The target is the oxalurate catabolism protein HpxZ from Pseudomonadota.

Target sequence: MQINDAEIVAEVRAAFDGYEIALCANDLAMLRELFWASPLTLRYGPRENLYGADAIHAFRAGRPAIQRPRDLLRVIISTFGRDAATANAEFMMPGDARLGRQSQTWIRTPNGWRIVAAHVSYEEP

Starting nanobody, numbered sequentially along the chain: EVQLVESGGGLVQAGESLRLSCAASGSLSRFPLMGWYRQPPGKQREGVAAIIRSNKTYYAESVKGRFAISKANAKNTVYLQMNSLRPEDTAVYYCKVYTDYGSYWGQGTQVTVSS

A model of the two together, with the target as the first chain:
Amino acid sequence: MQINDAEIVAEVRAAFDGYEIALCANDLAMLRELFWASPLTLRYGPRENLYGADAIHAFRAGRPAIQRPRDLLRVIISTFGRDAATANAEFMMPGDARLGRQSQTWIRTPNGWRIVAAHVSYEEP
Amino acid sequence: EVQLVESGGGLVQAGESLRLSCAASGSLSRFPLMGWYRQPPGKQREGVAAIIRSNKTYYAESVKGRFAISKANAKNTVYLQMNSLRPEDTAVYYCKVYTDYGSYWGQGTQVTVSS
């Protein structure tokens, strides 16, 4: 198993960048596309646990339909073979002085790279 | 290793200003993120202000418009200008810096705002 093959890292980084654009724009259709369509997909948010792709979509659809820009300070992509990866980001939100952190597990499916697990937290002071 | 020394705390009356300083060992260019936190009496520590390498700044809503974070790279120092101080700003104020491999806290400096 090759770790951090440059071509695969670049593929996952492109997928992550597509996620970031969709997230900041609140593009719900693209966000739904980027998450694995499975009851096994999960997202742990700062105040909620979301089990299944449908729950993740419903949560985002139930929020105000506004753009949520953020500043990425660091993005670390690690790939394990050609079909599995993690993406880890550190970020700042407007109006918040805390460091935000996001971890994602990406899997290559026949339809492209998909997020199968995600965790977002803020560093406790 | 990173050493941080805060200074500039003290006792002031409501409406007055204070400037806190945080002197870092070595270059501030090592830190993608630097910030100020505070711990009010009997409460959990909370974020106050942050500055990133590009000089973009972030503030808690309770201090926005009254506090200003800045840095002087030549002096390896991060500042917190605190204006229009209120009794609820009374806290121990801590400087924190982040590196690519961890984060470091200062020892804290007491700010007391009397009515």

All structures and binding outcomes here are computed predictions, not assay measurements.

## Mutant 1

In the starting binder, Tyr58 hydrogen-bonds to target Asp71 and rests against Met92, while Asp100 makes a backbone hydrogen bond with target Arg74. What is the binding outcome of Tyr58 to Ile with Asp100 to Phe?

Prediction: A large reduction. No reliable complex emerges, and either mutation could be responsible. The starting design remains the current lead.

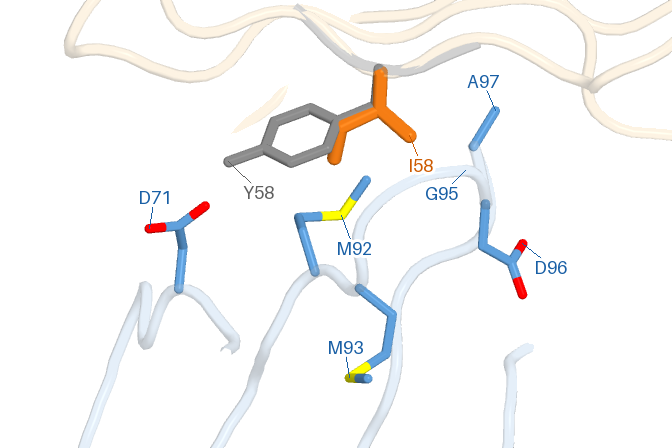
Tyr58 to Ile, overlaid on the lead's pose near target Asp71 and Met92, with the old side chain gray, the new orange and target residues blue. Dashes in these pictures mark polar contacts in a single prediction; the text counts only contacts that most of the models share.

## Mutant 2

Binder Tyr98 lies against target Leu99 and Glu123, hydrogen-bonding to the latter, which binder Ser103 only grazes. True or false: Tyr98 to Arg with Ser103 to Leu costs binding.

Prediction: True, binding drops. Arg98 keeps the Leu99 contact and forms a salt bridge with target Glu90, and Leu103 meets Glu123. These apparently cannot offset losing the tyrosine's hydrogen bond and the contact between binder Leu33 and target Leu73.

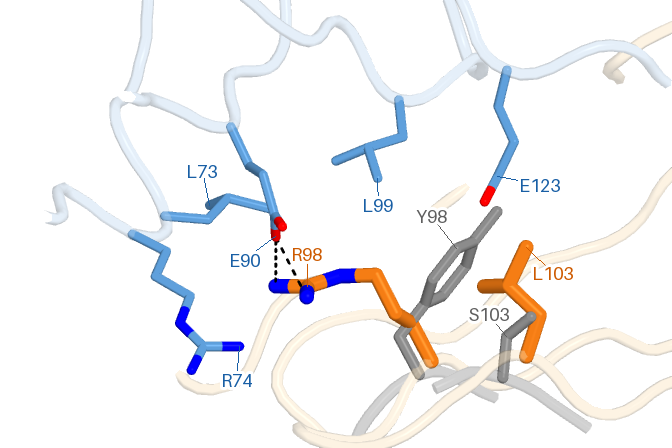
Tyr98 to Arg and Ser103 to Leu, with target Glu90, Leu99 and Glu123.

## Mutant 3

Binder Asp100 has its backbone bond with target Arg74, and Ser103 brushes target Glu123. Does Asp100 to Glu with Ser103 to Tyr do anything to binding?

Prediction: Yes, it weakens it. Both contacts persist essentially unchanged, so they do not explain the loss.

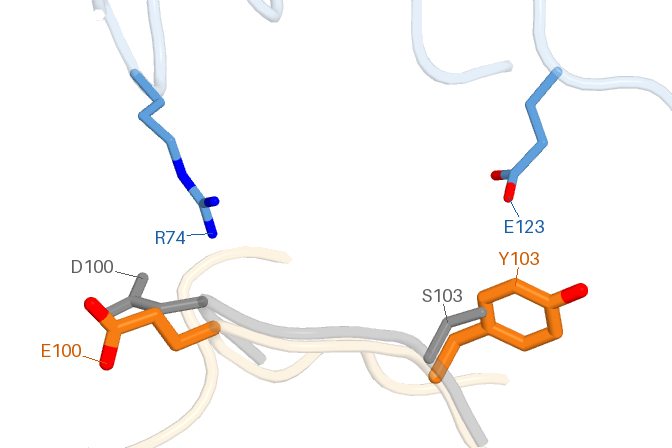
Asp100 to Glu and Ser103 to Tyr, with target Arg74 and Glu123.

## Mutant 4

Binder Ala50 just reaches target Met92 and Ala97, and Ile52 sits against target Leu73. Is complex formation favoured or disfavoured by Ala50 to Leu with Ile52 to Tyr?

Prediction: Strongly disfavoured. The binder has no convincing placement. Enlarging two nearby side chains together may crowd this hydrophobic patch.

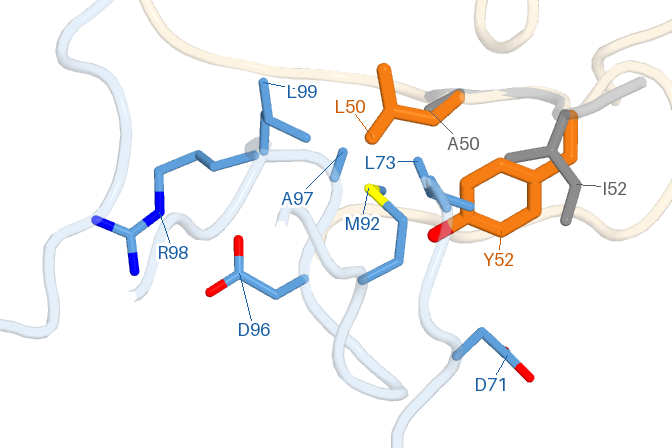
Ala50 to Leu and Ile52 to Tyr, overlaid on the lead's pose near target Leu73, Met92 and Ala97.

## Mutant 5

Binder Ala50 skims target Met92 and Ala97, while Tyr98 engages target Leu99 and Glu123. How would binding shift with Ala50 to Ser and Tyr98 to Gly?

Prediction: It would likely weaken. Ser50 hydrogen-bonds to the Ala97 backbone, but Gly98 holds no lasting contact and binder Asp100 loses its bond with target Arg74. Removing the ring probably costs more than the serine adds.

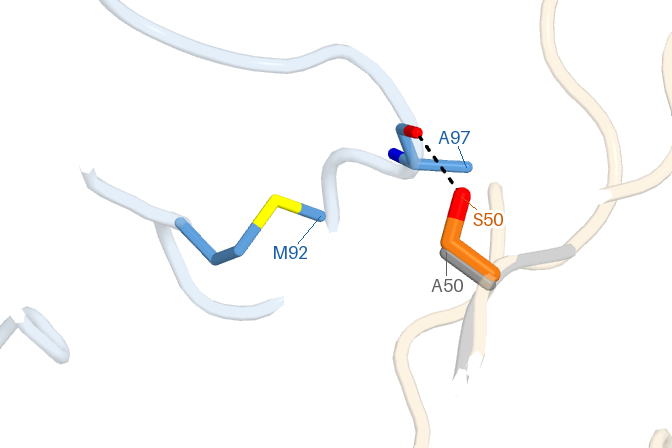
Ala50 to Ser, with target Met92 and Ala97.

## Mutant 6

Binder Tyr58 contacts target Asp71 and Met92, and Ser103 grazes target Glu123. Does Tyr58 to Ile with Ser103 to Gln damage the interface?

Prediction: Yes, binding likely suffers badly. Both mutants containing Ile58 lack a dependable pose, suggesting that a branched side chain replaces the flat ring poorly.

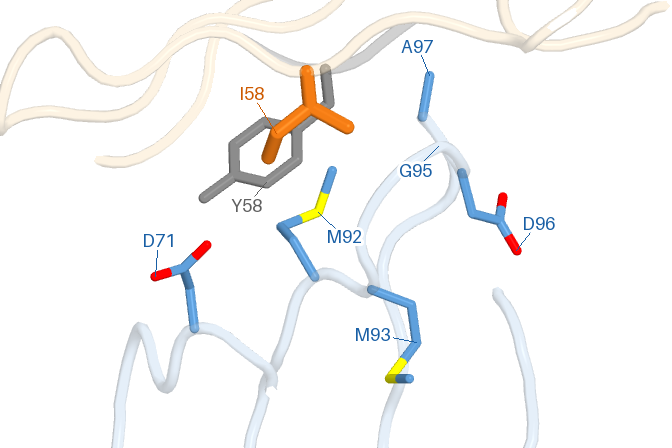
Tyr58 to Ile, with target Asp71 and Met92.

## Mutant 7

Binder Lys56 forms a salt bridge with target Asp71, and Tyr58 touches both Asp71 and Met92. What is the binding outcome of Lys56 to Leu with Tyr58 to Trp?

Prediction: A large reduction, with no trustworthy complex. Leucine cannot pair with the aspartate's charge, and tryptophan may be too bulky.

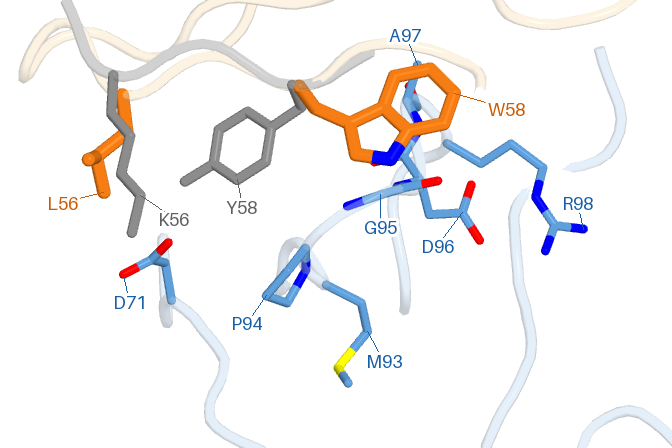
Lys56 to Leu and Tyr58 to Trp, overlaid on the lead's pose near target Asp71 and Met93.

## Mutant 8

Binder Lys56 pairs with target Asp71, and Tyr98 covers target Leu99 and Glu123. True or false: Lys56 to Ile with Tyr98 to Asn costs binding.

Prediction: True, much binding is lost. The binder finds no settled pose, plausibly because a salt bridge and an aromatic contact disappear together.

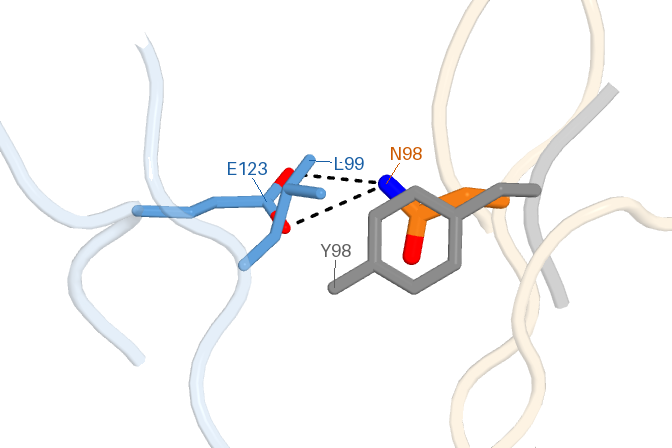
Tyr98 to Asn, with target Leu99 and Glu123.

## Mutant 9

Binder Lys96 makes a salt bridge with target Glu123, while Tyr101 has no consistent target contact. Does Lys96 to Arg with Tyr101 to Trp do anything to binding?

Prediction: Yes, it weakens it. Arg96 preserves the bridge and Trp101 still makes no stable contact, leaving the decline unexplained.

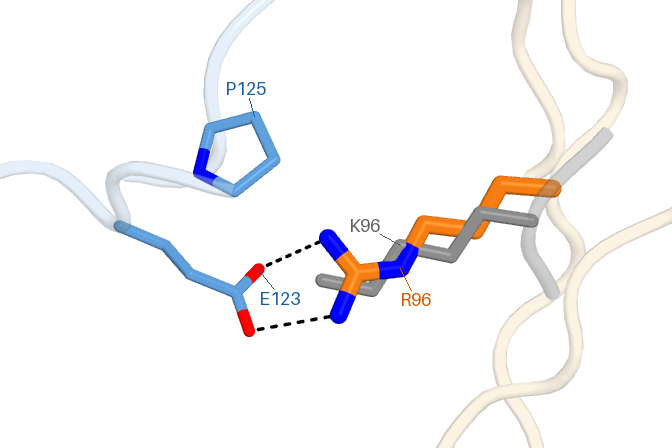
Lys96 to Arg, with target Glu123 and Pro125.

## Mutant 10

Binder Pro32, in CDR1, has no regular contact with the target, and Ile52 rests on target Leu73. Is complex formation favoured or disfavoured by Pro32 to Tyr with Ile52 to Met?

Prediction: Favoured, and this mutant becomes the current lead. Tyr32 lies against target Leu73 and Arg74 and hydrogen-bonds to Glu90. Met52 keeps the Leu73 contact, though binder Asp100 loses its bond with Arg74. The tyrosine's added contacts offer a plausible explanation, but neither mutation is tested alone.

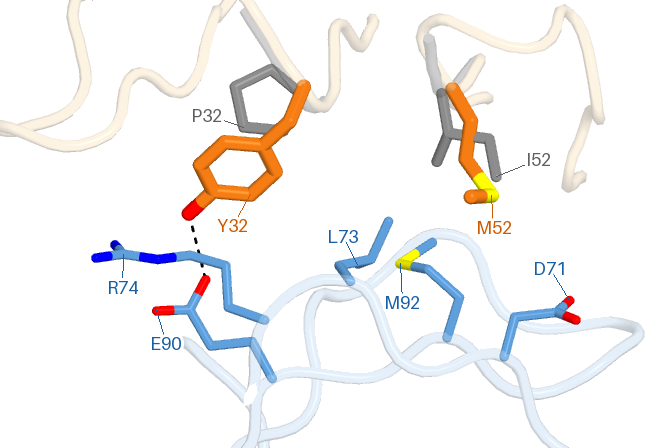
Pro32 to Tyr and Ile52 to Met, with target Leu73, Arg74 and Glu90.

## Mutant 11

Binder Tyr32 contacts target Leu73, Arg74 and Glu90, and Tyr98 contacts target Leu99 and Glu123. How would binding shift with Tyr32 to Arg and Tyr98 to Arg?

Prediction: It would likely weaken. Arg98 stays on Leu99 and forms a salt bridge with Glu123, and binder Asp100 regains its Arg74 bond. Arg32 hydrogen-bonds to the Leu73 backbone but gives up Glu90 and presses against Arg74, where like charges may repel.

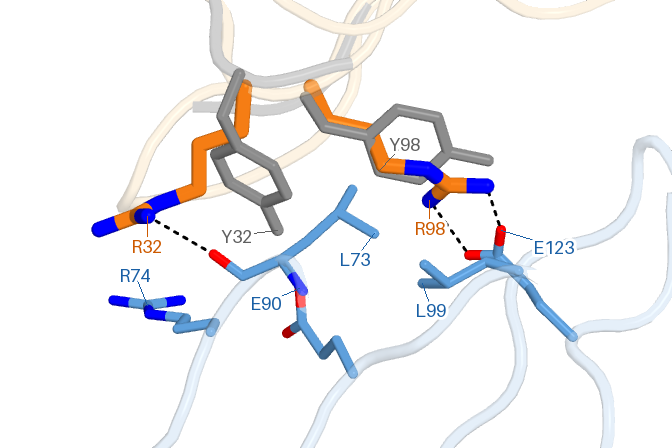
Tyr32 to Arg and Tyr98 to Arg, with target Leu73, Arg74, Leu99 and Glu123.

## Mutant 12

Binder Tyr98 engages target Leu99 and Glu123, while Asp100 now only brushes target Arg74. Does Tyr98 to Gly with Asp100 to Asn damage the interface?

Prediction: Yes, binding likely suffers severely. Asn100 hydrogen-bonds to Arg74, but Gly98 loses hold of the target. Again, a new hydrogen bond seems unable to make up for the missing ring.

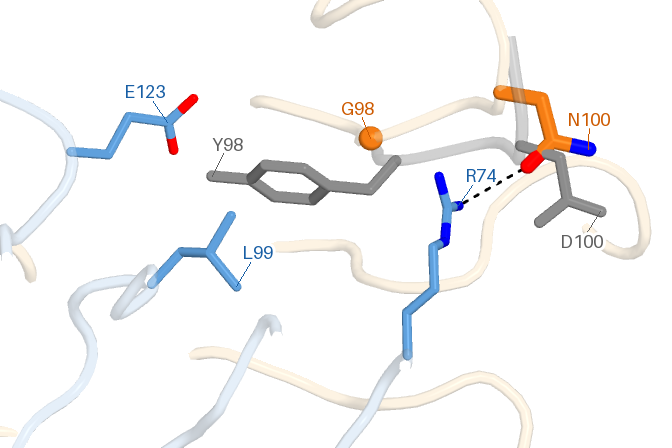
Tyr98 to Gly and Asp100 to Asn, with target Arg74, Leu99 and Glu123.

## Mutant 13

Binder Tyr32 spans target Leu73, Arg74 and Glu90, and Met52 also touches Leu73. What is the binding outcome of Tyr32 to Gly with Met52 to Phe?

Prediction: A large reduction. Gly32 scarcely reaches Leu73, while Phe52 spreads over target Asp71, Leu72, Leu73 and Met92. The pose moves and binder Lys56 no longer nestles against Asp71, so the larger ring may displace the binder.

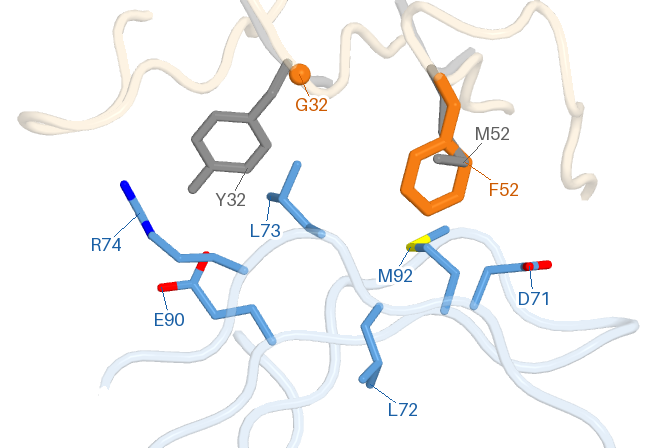
Tyr32 to Gly and Met52 to Phe, with target Asp71, Leu73, Arg74 and Met92.

## Mutant 14

Binder Tyr98 rests on target Leu99 and Glu123, and Asp100 skims target Arg74. True or false: Tyr98 to Thr with Asp100 to Pro costs binding.

Prediction: True, binding falls sharply, with no credible pose. Threonine lacks the ring's reach, and proline may distort CDR3.

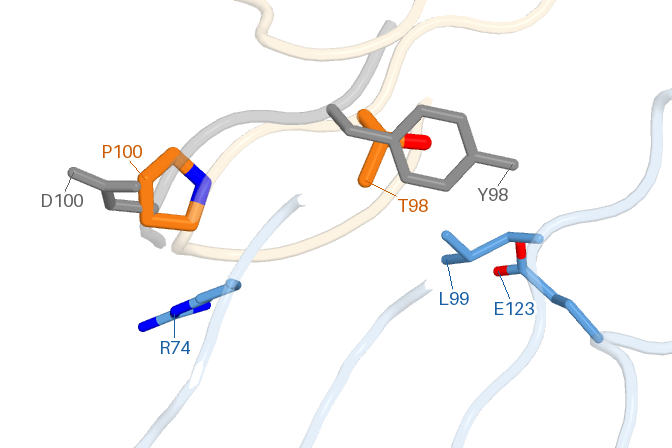
Tyr98 to Thr and Asp100 to Pro, with target Arg74, Leu99 and Glu123.

## Mutant 15

Binder Tyr58 hydrogen-bonds to target Asp71 and lies against Asp71, Met92 and Met93, while Asp100 grazes target Arg74. Does Tyr58 to Phe with Asp100 to Glu do anything to binding?

Prediction: Yes, it strengthens it, and both mutations enter the current lead. Phe58 keeps the ring's packing, Glu100 still only grazes Arg74, and binder Met52 now reaches Asp71. The hydroxyl appears dispensable, though the source of the gain is uncertain.

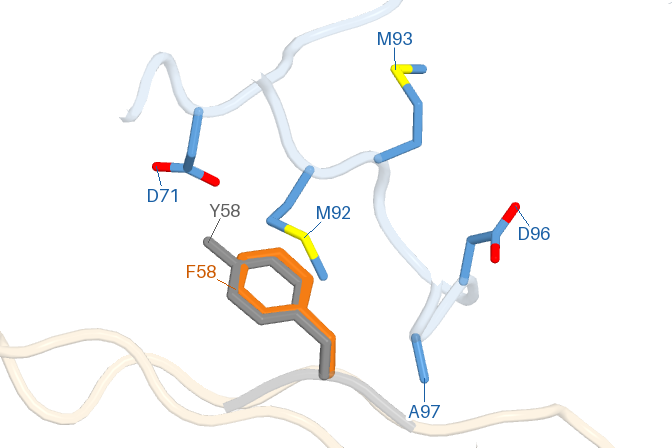
Tyr58 to Phe, with target Asp71, Met92 and Met93.

## Mutant 16

Binder Tyr32 contacts target Leu73, Arg74 and Glu90, and Ala50 lightly touches target Met92 and Ala97. Is complex formation favoured or disfavoured by Tyr32 to Lys with Ala50 to Phe?

Prediction: Disfavoured. Phe50 packs against Met92 and Ala97, Lys32 forms a salt bridge with Glu90, and binder Glu100 gains a backbone bond with Arg74. Lost ring packing and another positive charge beside Arg74 may outweigh these additions.

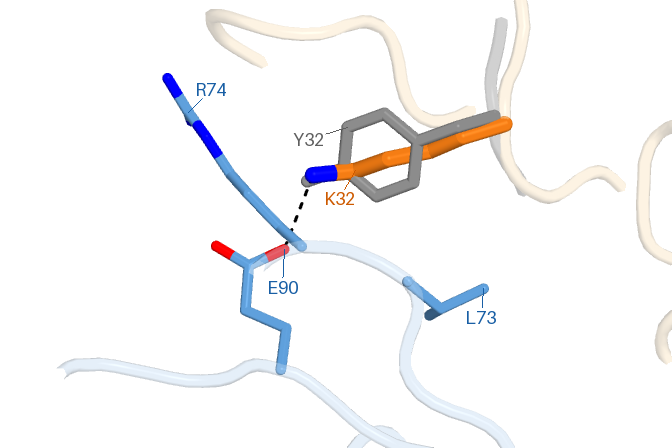
Tyr32 to Lys, with target Leu73, Arg74 and Glu90.

## Mutant 17

Binder Leu33 sits on target Leu73 and Met92, and Phe58 on target Asp71, Met92 and Met93. How would binding shift with Leu33 to Glu and Phe58 to Leu?

Prediction: It would likely weaken greatly. No reliable complex forms, perhaps because a charge enters a hydrophobic patch just as the neighbouring ring is removed.

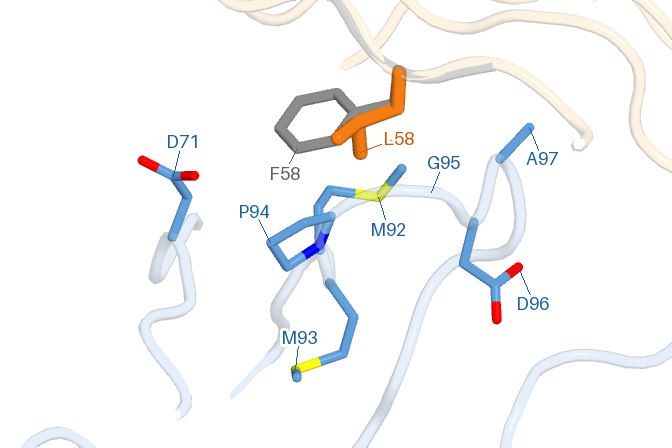
Phe58 to Leu, overlaid on the lead's pose near target Asp71, Met92 and Met93.

## Mutant 18

Binder Tyr32 engages target Leu73, Arg74 and Glu90, and Lys56 pairs with target Asp71. Does Tyr32 to Pro with Lys56 to Ser damage the interface?

Prediction: Yes, binding likely suffers heavily. Pro32 and Ser56 hardly reach Leu73 and Asp71, respectively. Binder Glu100 gains a backbone bond with Arg74, apparently too little to replace two anchors.

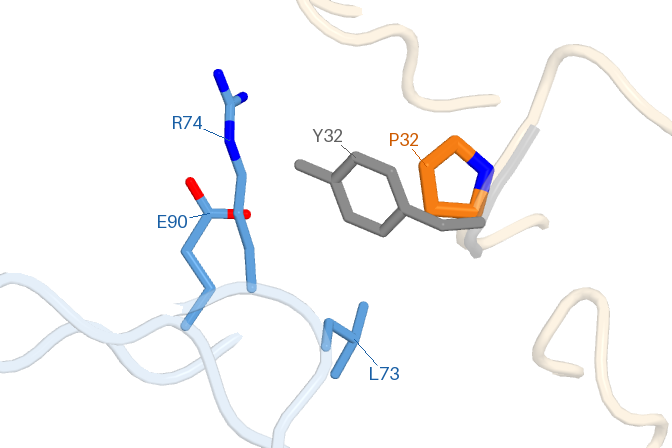
Tyr32 to Pro, with target Leu73, Arg74 and Glu90.

## Mutant 19

Binder Met52 lies against target Asp71 and Leu73, and Tyr59 brushes the target loop at Gly95, Asp96 and Ala97. What is the binding outcome of Met52 to Ile with Tyr59 to Met?

Prediction: An improvement, and both mutations are kept. Ile52 packs only against Leu73, Met59 skims Gly95 and Asp96, and binder Leu33 regains contact with target Leu99. A subtly better hydrophobic fit may be responsible.

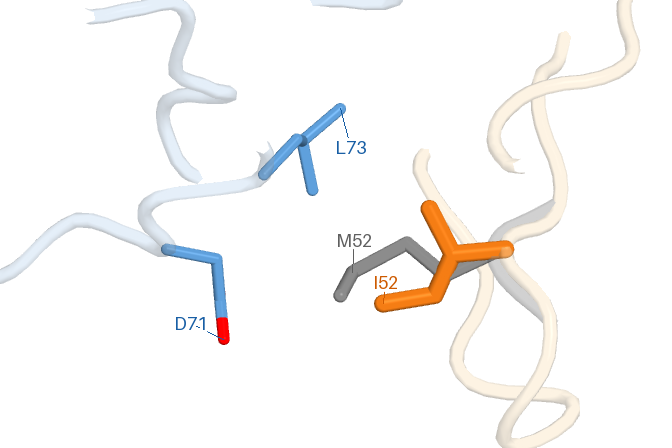
Met52 to Ile, with target Asp71 and Leu73.

## What the predictions favour

Mutant 19 is the best design overall, with a confidently modelled interface and far better predicted binding than the start. It carries Pro32 to Tyr, Tyr58 to Phe, Tyr59 to Met and Asp100 to Glu, with Ile52 restored.

Final sequence: EVQLVESGGGLVQAGESLRLSCAASGSLSRFYLMGWYRQPPGKQREGVAAIIRSNKTFMAESVKGRFAISKANAKNTVYLQMNSLRPEDTAVYYCKVYTEYGSYWGQGTQVTVSS

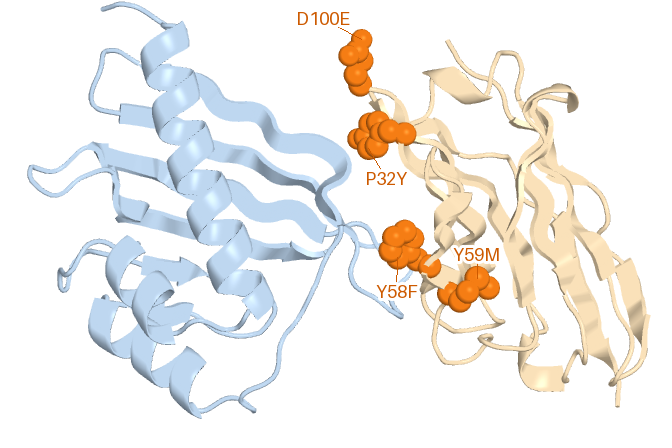
The final complex, with the target pale blue, the binder pale orange and side chains that differ from the start as orange spheres.

Because mutations come in pairs, preferences at single positions are inferences. The predictions favour covering the target's hydrophobic Leu73, Met92 and Leu99 with binder Leu33, a medium-sized aliphatic residue at 52, and rings at 32, 58 and 98. Tyrosine suits 32 and 98, where it also hydrogen-bonds to target Glu90 and Glu123, while phenylalanine suffices at 58. Binder Lys56 and Lys96 supply salt bridges to target Asp71 and Glu123, and framework residues Tyr37, Arg45 and Trp105 pack against target Pro125.

The predictions argue against removing those rings, uncharged residues at binder position 56, aromatic bulk at 52, a charge at 33, and a positive side chain at 32 beside target Arg74. Extra hydrogen bonds or salt bridges do not rescue predicted binding in mutants that give up a well-placed tyrosine.